Fitting a helical minibinder to a DUF1846 protein

The site on this DUF1846 domain-containing protein from Bacilli posed a problem of mixed chemistry. Its helices displayed valine, leucine and isoleucine among threonines and charged groups, and a partner had to cover the hydrocarbon without stranding its polar neighbours away from water. The starting binder offered two helices joined by a loop, 63 residues in all.

Target sequence: MWKTTTKKGLADEDSVSRMQVILEEINLKKEDRAPVLPARNYAKTIEASTDSTNTQAVIAIELLNGDMITGRTTNLMDASAAAILNGLKKLANIADEIDLLSPVILQTIQRLKTDDLNSRIPTLTANEVLIALAISAVTNPTSDLAYKQLPNLKDTQAHSTVLLNSENEQTFKKLGIDLTNDPVYPTDNLYYN

Starting binder sequence: GKKTDEEILEEVLKDFEKLHREYFKKNPDDKPDKMEPEETIKVEKKALKPFFKQLLEEYRKKQ

Co-folded model of the target and the binder:
């Protein structure tokens, strides 16, 4: 499955000997997609500050107004969830330090996953975070402002420093976000499983 | 022997209520300004049920 940015029409039949030049141009054009360098640079900053040998999962989204937002995997949620949530906060003009998700709802989802569904993945996916946001929005007006921004993620460009699981890929697809990724397997779970 | 999805949902809703009361007892400054705590529980519990039913259904499809 091709999850990286590829040049359309790369499979020209008789140009194989010039393929190396074309591939180098394609690599330069990948970096020209606005969210690519922000995602890669933030991942390198995290790697440097944490003395980690693991490739860090970072997603950057260029919003339609040109603003660049990033998200990374945390103890609570994966990079997909973080990037989408941060994008919604930026669109709603909500400060980074304001929490949108009820801690109680988050704990309830986590208990459902681990205790009743036997999930071994402790971090929340993008879909699970959006559900938490939808429920929080019922009683929290700030959360409601962010939740209402979901349609404004459509047609944005995003880049991930790692391959995504199918659930998160489907969430980006349903939101209409054009996602590319680096061809790197996520390593966050190798040391915790 | 296994719990039905309805039984799981009832336990989840009960746990939600308990967690909600415990959290805001320990963190009173985090309370929503415009709702009484029991009203917040009632409203959020009502909203939570259909979404968690959806999560259970999606998870069952993966099995």
């Amino acid at each position: 499955m091709w999850k990286t940015t590829t040049k359309k029409g790369l499979a020209d039949e008789d140009s194989v000997s010039r393929m190396q030049v074309i591939l180098e141009e394609i690599n330069l054009k990948k970096e020209d997609r606005a969210p690519v360098l922000p995602a890669r640079n933030y991942a390198k900053t995290i790697e440097a500050s944490t003395d980690s040998t693991n490739t860090q999962a970072v997603i950057a989204i260029e919003l339609l107004n040109g603003d660049m937002i990033t998200g990374r995997t945390t103890n609570l949620m994966d990079a997909s969830a973080a990037a989408i949530l941060n994008g919604l906060k930026k669109l709603a003009n909500i400060a980074d330090e304001i929490d949108l998700l009820s801690p109680v709802i988050l704990q309830t989802i986590q208990r459902l996953k681990t205790d009743d569904l036997n999930s071994r993945i402790p971090t929340l996916t993008a879909n699970e975070v959006l559900i938490a946001l939808a429920i929080s929005a019922v009683t929290n007006p700030t959360s409601d402002l962010a939740y209402k921004q979901l349609p404004n993620l459509k047609d944005t460009q995003a880049h991930s420093t790692v391959l995504l699981n199918s659930e998160n890929e489907q969430t980006f697809k349903k939101l209409g976000i054009d996602l590319t990724n680096d061809p790197v397997y996520p390593t966050d779970n190798l040391y915790y499983n | 022997g296994k719990k039905t999805d309805e039984e799981i949902l009832e336990e989840v809703l009960k746990d939600f209520e308990k967690l909600h009361r415990e959290y805001f007892k320990k963190n009173p400054d985090d309370k929503p300004d415009k709702m009484e705590p029991e009203e917040t529980i009632k409203v959020e519990k009502k909203a939570l049920k259909p979404f968690f039913k959806q999560l259970l259904e999606e998870y069952r499809k993966k099995q």

All structures, and every judgment of stronger, weaker or unchanged binding, were computed rather than measured.

The first round changed binder Glu44 to Asp, and the predicted result was a large loss of binding. From the second helix, Glu44 had rested against target Thr139 and formed a hydrogen bond with it. The variant could not be placed reliably on the target. Aspartate keeps the charge but is one methylene shorter, which suggested that reach mattered here.

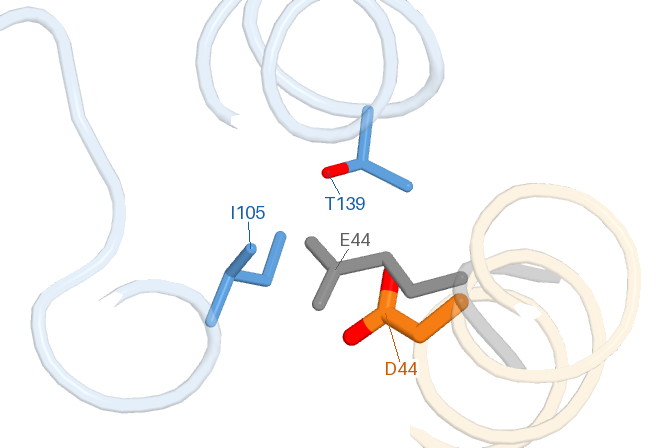
Binder Glu44 to Asp is overlaid on the parent's pose near target Ile105 and Thr139, with the old side chain gray, the new one orange and target residues blue. These views use one predicted model apiece and draw its polar contacts as dashes; the discussion ignores those that don't recur across predictions.

In the second round, Leu19 to Glu with Phe51 to Lys sharply reduced modelled binding. Binder Leu19, in the first helix, had only grazed the target, whereas Phe51, in the second, had covered target Ile131, Ala134 and Ile135. No dependable complex emerged. A charge on that nonpolar patch was plausibly costly, although the two mutations were not separated.

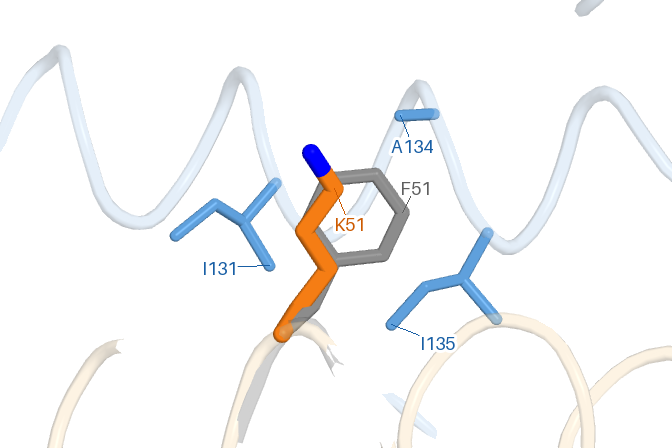
Binder Phe51 to Lys is overlaid on the parent's pose beside target Ile131, Ala134 and Ile135.

Leu19 to Thr, Met35 to Thr and Tyr59 to Ile were together expected to lower affinity greatly. Binder Met35, in the loop, had touched target Thr139, while binder Tyr59 had lain against target Leu117 and hydrogen-bonded to its backbone. Isoleucine cannot supply that side-chain bond, but with the binding geometry uncertain, no single mutation could be blamed.

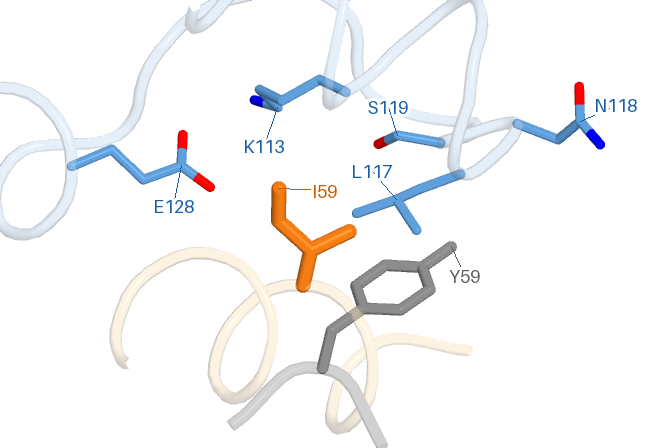
Binder Tyr59 to Ile is shown near target Lys113, Leu117 and Glu128.

When the binder took on Glu58 to Ser, predicted binding improved. Glu58, in the second helix, had hydrogen-bonded to target Asn127, and serine made no lasting contact. Elsewhere, binder Phe16 gained contact with target Ile105, and binder Leu19 with target Gln107. Giving up the polar contact may have let the first helix settle closer. This variant became the parent sequence, the base for further mutations.

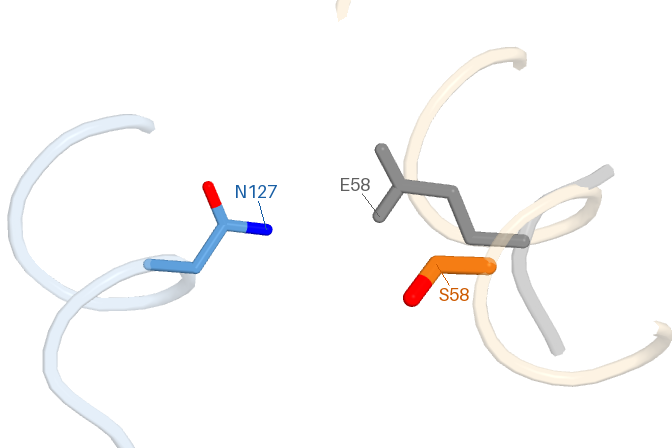
Binder Glu58 to Ser is shown beside target Asn127.

In the next round, Phe16 to Met, Glu44 to Ala and Lys62 to Asn greatly reduced computed binding. The original residues had respectively covered target Val104 and Ile105, hydrogen-bonded to target Thr139, and formed a salt bridge with target Glu167. No credible bound arrangement remained, perhaps because several attachments were disturbed at once.

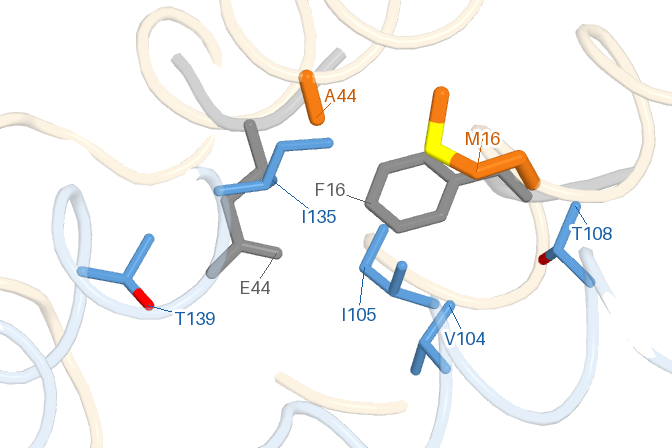
Binder Phe16 to Met and Glu44 to Ala are shown with target Val104, Ile105 and Thr139.

Phe16 to Val, Glu44 to Ser and Tyr59 to Met were expected to lower affinity steeply. The set removed aromatic rings from target Val104, Ile105 and Leu117 and shortened the partner of target Thr139. Lost surface and reach were likely causes, though the variant's placement was too doubtful to confirm either.

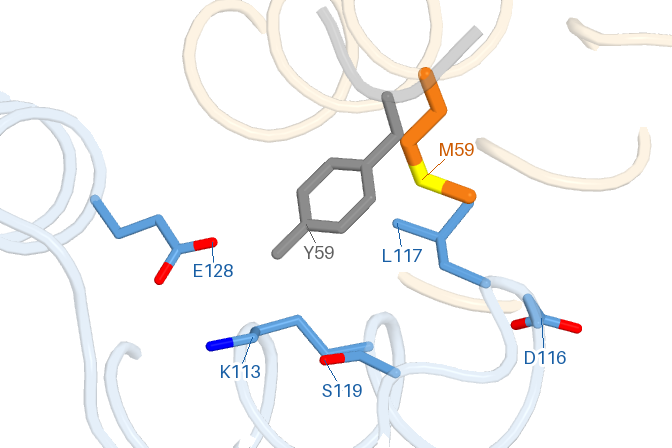
Binder Tyr59 to Met is overlaid on the parent's pose near target Lys113, Leu117 and Glu128.

With Pro32 to Ala, Met35 to Leu and Val43 to Ile, the predicted result was essentially unchanged binding. In the binder's loop, Ala32 brushed target Thr139, and Leu35 met it more fully than methionine had. Binder Ile43 kept valine's contact with target Val138 and also reached Thr139. The added packing brought no net benefit, and the parent sequence stayed.

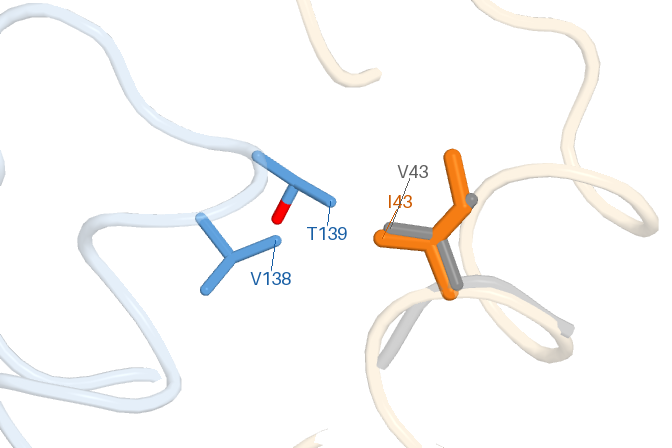
Binder Val43 to Ile is shown against target Val138 and Thr139.

Ala47 to Leu with Tyr59 to Phe reduced modelled binding. The leucine pressed against target Ile135 and Val138, which alanine had scarcely reached, and phenylalanine stayed on target Leu117. However, binder Lys3 lost its salt bridge to target Asp116, and binder Val12 left target Leu112. Added bulk may have shifted the binder, or the missing hydroxyl may have mattered.

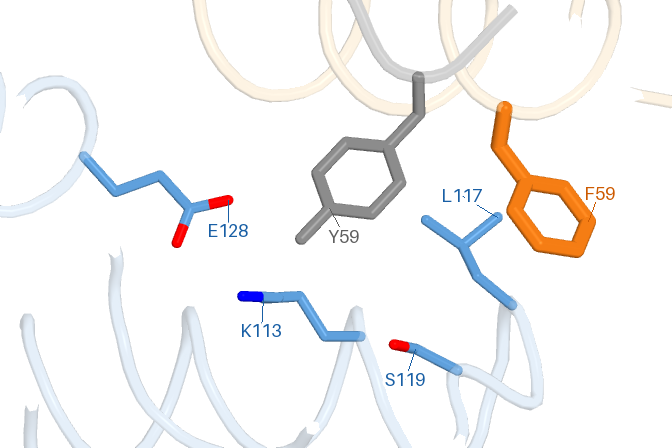
Binder Tyr59 to Phe is shown near target Lys113, Leu117 and Glu128.

Leu19 to Pro, Val43 to Ile and Tyr59 to Pro were expected to lower affinity severely. The replaced residues had touched target Gln107, Val138 and Leu117, respectively, and the variant found no convincing fit. Proline lacks the amide hydrogen that a helix needs, so placing one in each helix probably damaged the fold.

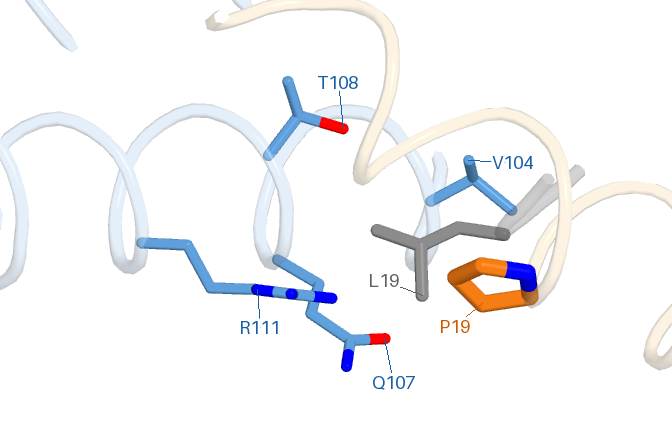
Binder Leu19 to Pro is overlaid on the parent's pose near target Val104, Gln107, Thr108 and Arg111.

When the binder took on Pro32 to Ala alone, the predicted result was a large loss of binding. Proline had made no persistent contact, and alanine only skimmed target Thr139, so local contacts explained little. Farther away, binder Lys3, Val12 and Phe52 lost contact with target Asp116, Leu112 and Ile135, respectively. In this sequence, proline's rigidity may have helped position the helices.

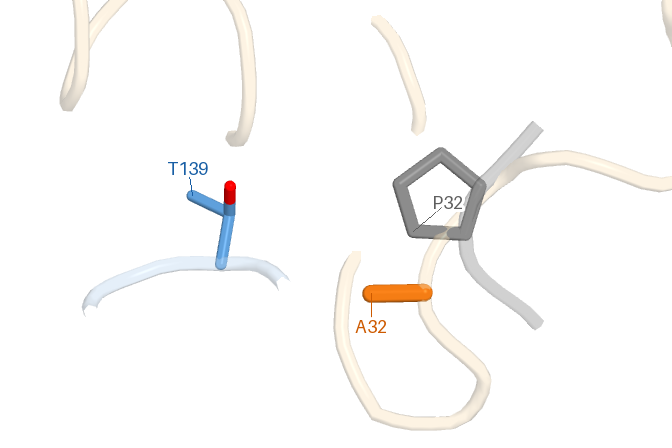
Binder Pro32 to Ala is shown near target Thr139.

Tyr23 to Glu, in the binder's first helix, strongly reduced computed binding. The ring had covered target Pro103 and Val104, whereas glutamate touched only Val104. Binder Phe16 and Leu19 also lost their contacts with target Ile105 and Gln107. A carboxylate was presumably a poor cover for this nonpolar spot.

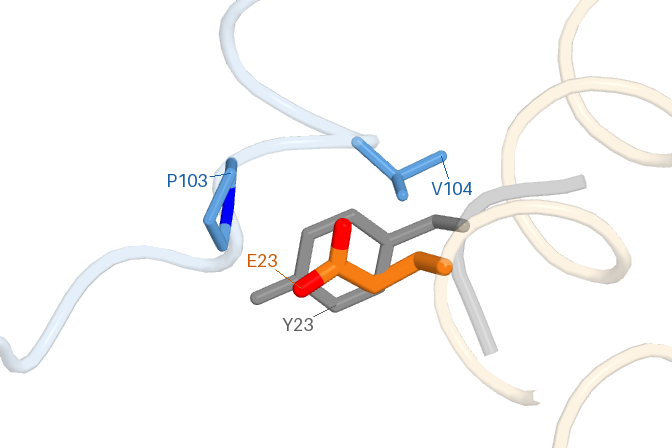
Binder Tyr23 to Glu is shown against target Pro103 and Val104.

Met35 to Leu, Thr40 to Ala and Phe51 to His were expected to raise affinity. Binder Leu35 settled against target Thr139 as position 40 largely withdrew from it. Binder His51 preserved the contacts with target Ile131, Ala134 and Ile135, and binder Phe52 gained Ile131. Unlike lysine, histidine is a flat, often neutral ring, which may explain its fit. The gain belonged to the set, and all three mutations entered the parent sequence.

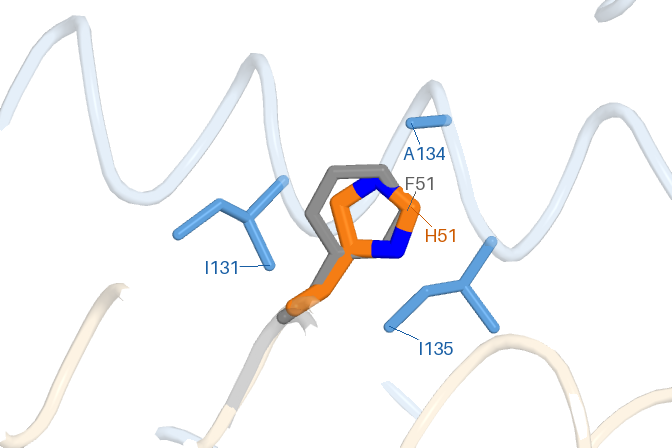
Binder Phe51 to His is shown against target Ile131, Ala134 and Ile135.

With Phe16 to Tyr and Glu44 to His, the predicted result was weaker binding. Tyrosine still covered target Val104 and Ile105, and histidine still hydrogen-bonded to target Thr139, so the direct contacts offered no explanation. Elsewhere, binder His20, Leu35 and Phe52 lost some packing while Pro32 and Asp33 gained some.

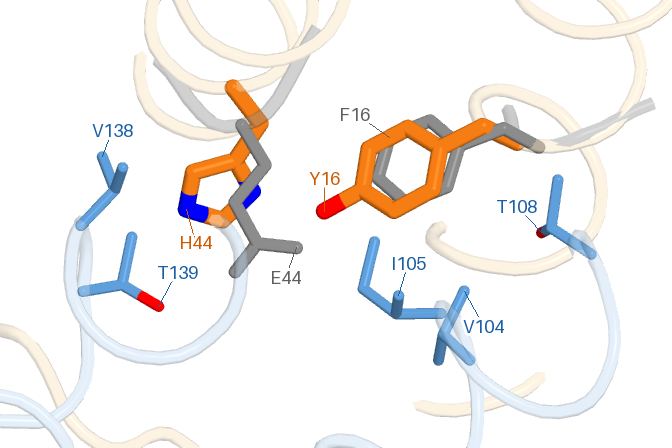
Binder Glu44 to His and Phe16 to Tyr are shown with target Val104, Ile105 and Thr139.

Leu56 to Gln, in the binder's second helix, greatly reduced modelled binding. Leucine had nestled against target Leu112 and Leu117, and the variant had no well-defined position on the target. Burying a polar amide between those leucines probably cost hydration without repaying it in hydrogen bonds.

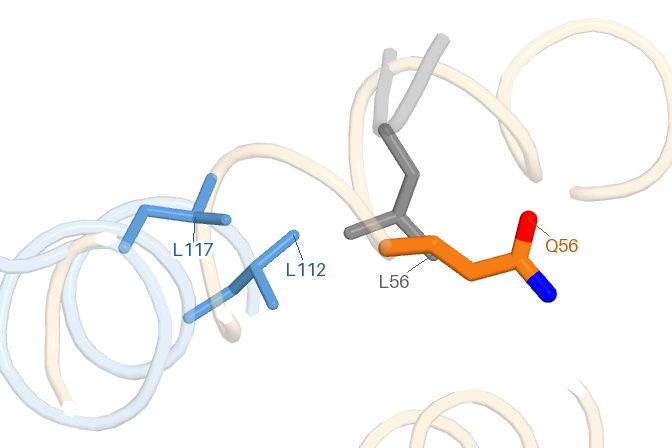
Binder Leu56 to Gln is overlaid on the parent's pose beside target Leu112 and Leu117.

Pro32 to Ala with Leu56 to Ile was expected to raise affinity. Binder Ile56 kept hydrocarbon against target Leu112 while leaving Leu117. In the loop, binder Ala32 met target Asn140, and binder Asp33 replaced Leu35 against target Thr139. Since Ala32 alone had been damaging in an earlier parent, its effect seemed to depend on the surrounding sequence. Both mutations were carried forward.

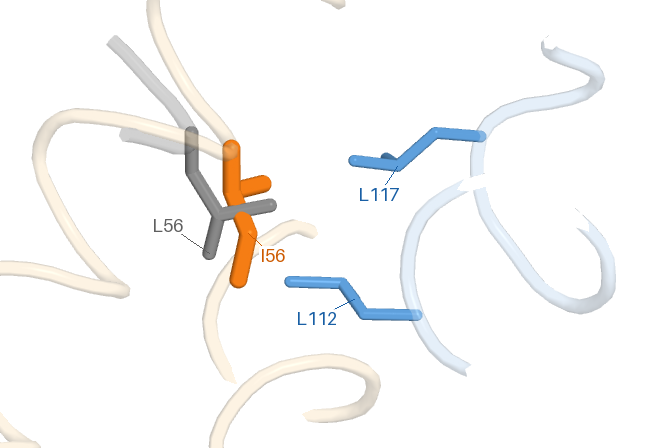
Binder Leu56 to Ile is shown beside target Leu112 and Leu117.

This design was the best overall and was predicted to bind far better than the start. It carried Pro32 to Ala, Met35 to Leu, Thr40 to Ala, Phe51 to His, Leu56 to Ile and Glu58 to Ser.

Final binder sequence: GKKTDEEILEEVLKDFEKLHREYFKKNPDDKADKLEPEEAIKVEKKALKPHFKQLIESYRKKQ

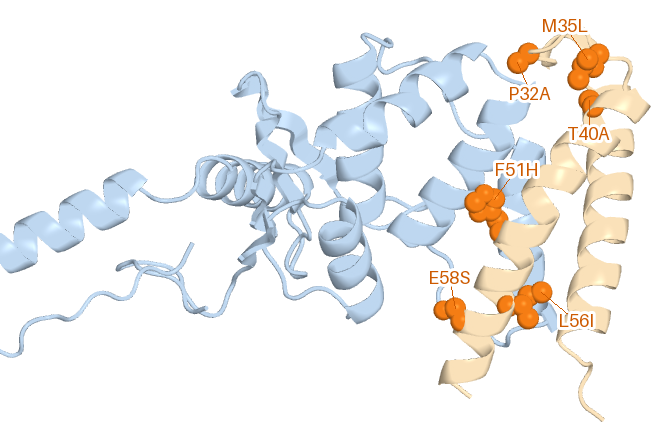
The final complex shows the target in pale blue and the binder in pale orange, with side chains that differ from the start as orange spheres.

The predictions favored a binder that covered the target's hydrocarbon with rings and aliphatic side chains. Binder Phe16 and Tyr23 lay over target Pro103 to Ile105, a ring at binder position 51 over target Ile131 and Ile135, and leucine or isoleucine at position 56 against target Leu112. Binder Phe52, never mutated, spanned the nonpolar centre. Around it, the preferred design kept binder Glu44 bonded to target Thr139 and binder Tyr59 against target Leu117 and bonded to target Glu128, with a small serine at position 58. Salt bridges joined binder Lys3, Asp15 and Lys62 to target Asp116, Arg111 and Glu167, though none was tested alone. The predictions disfavored charges or amides on the nonpolar patches, a shortened side chain at position 44 and prolines within the helices, and they did not reliably reward extra packing.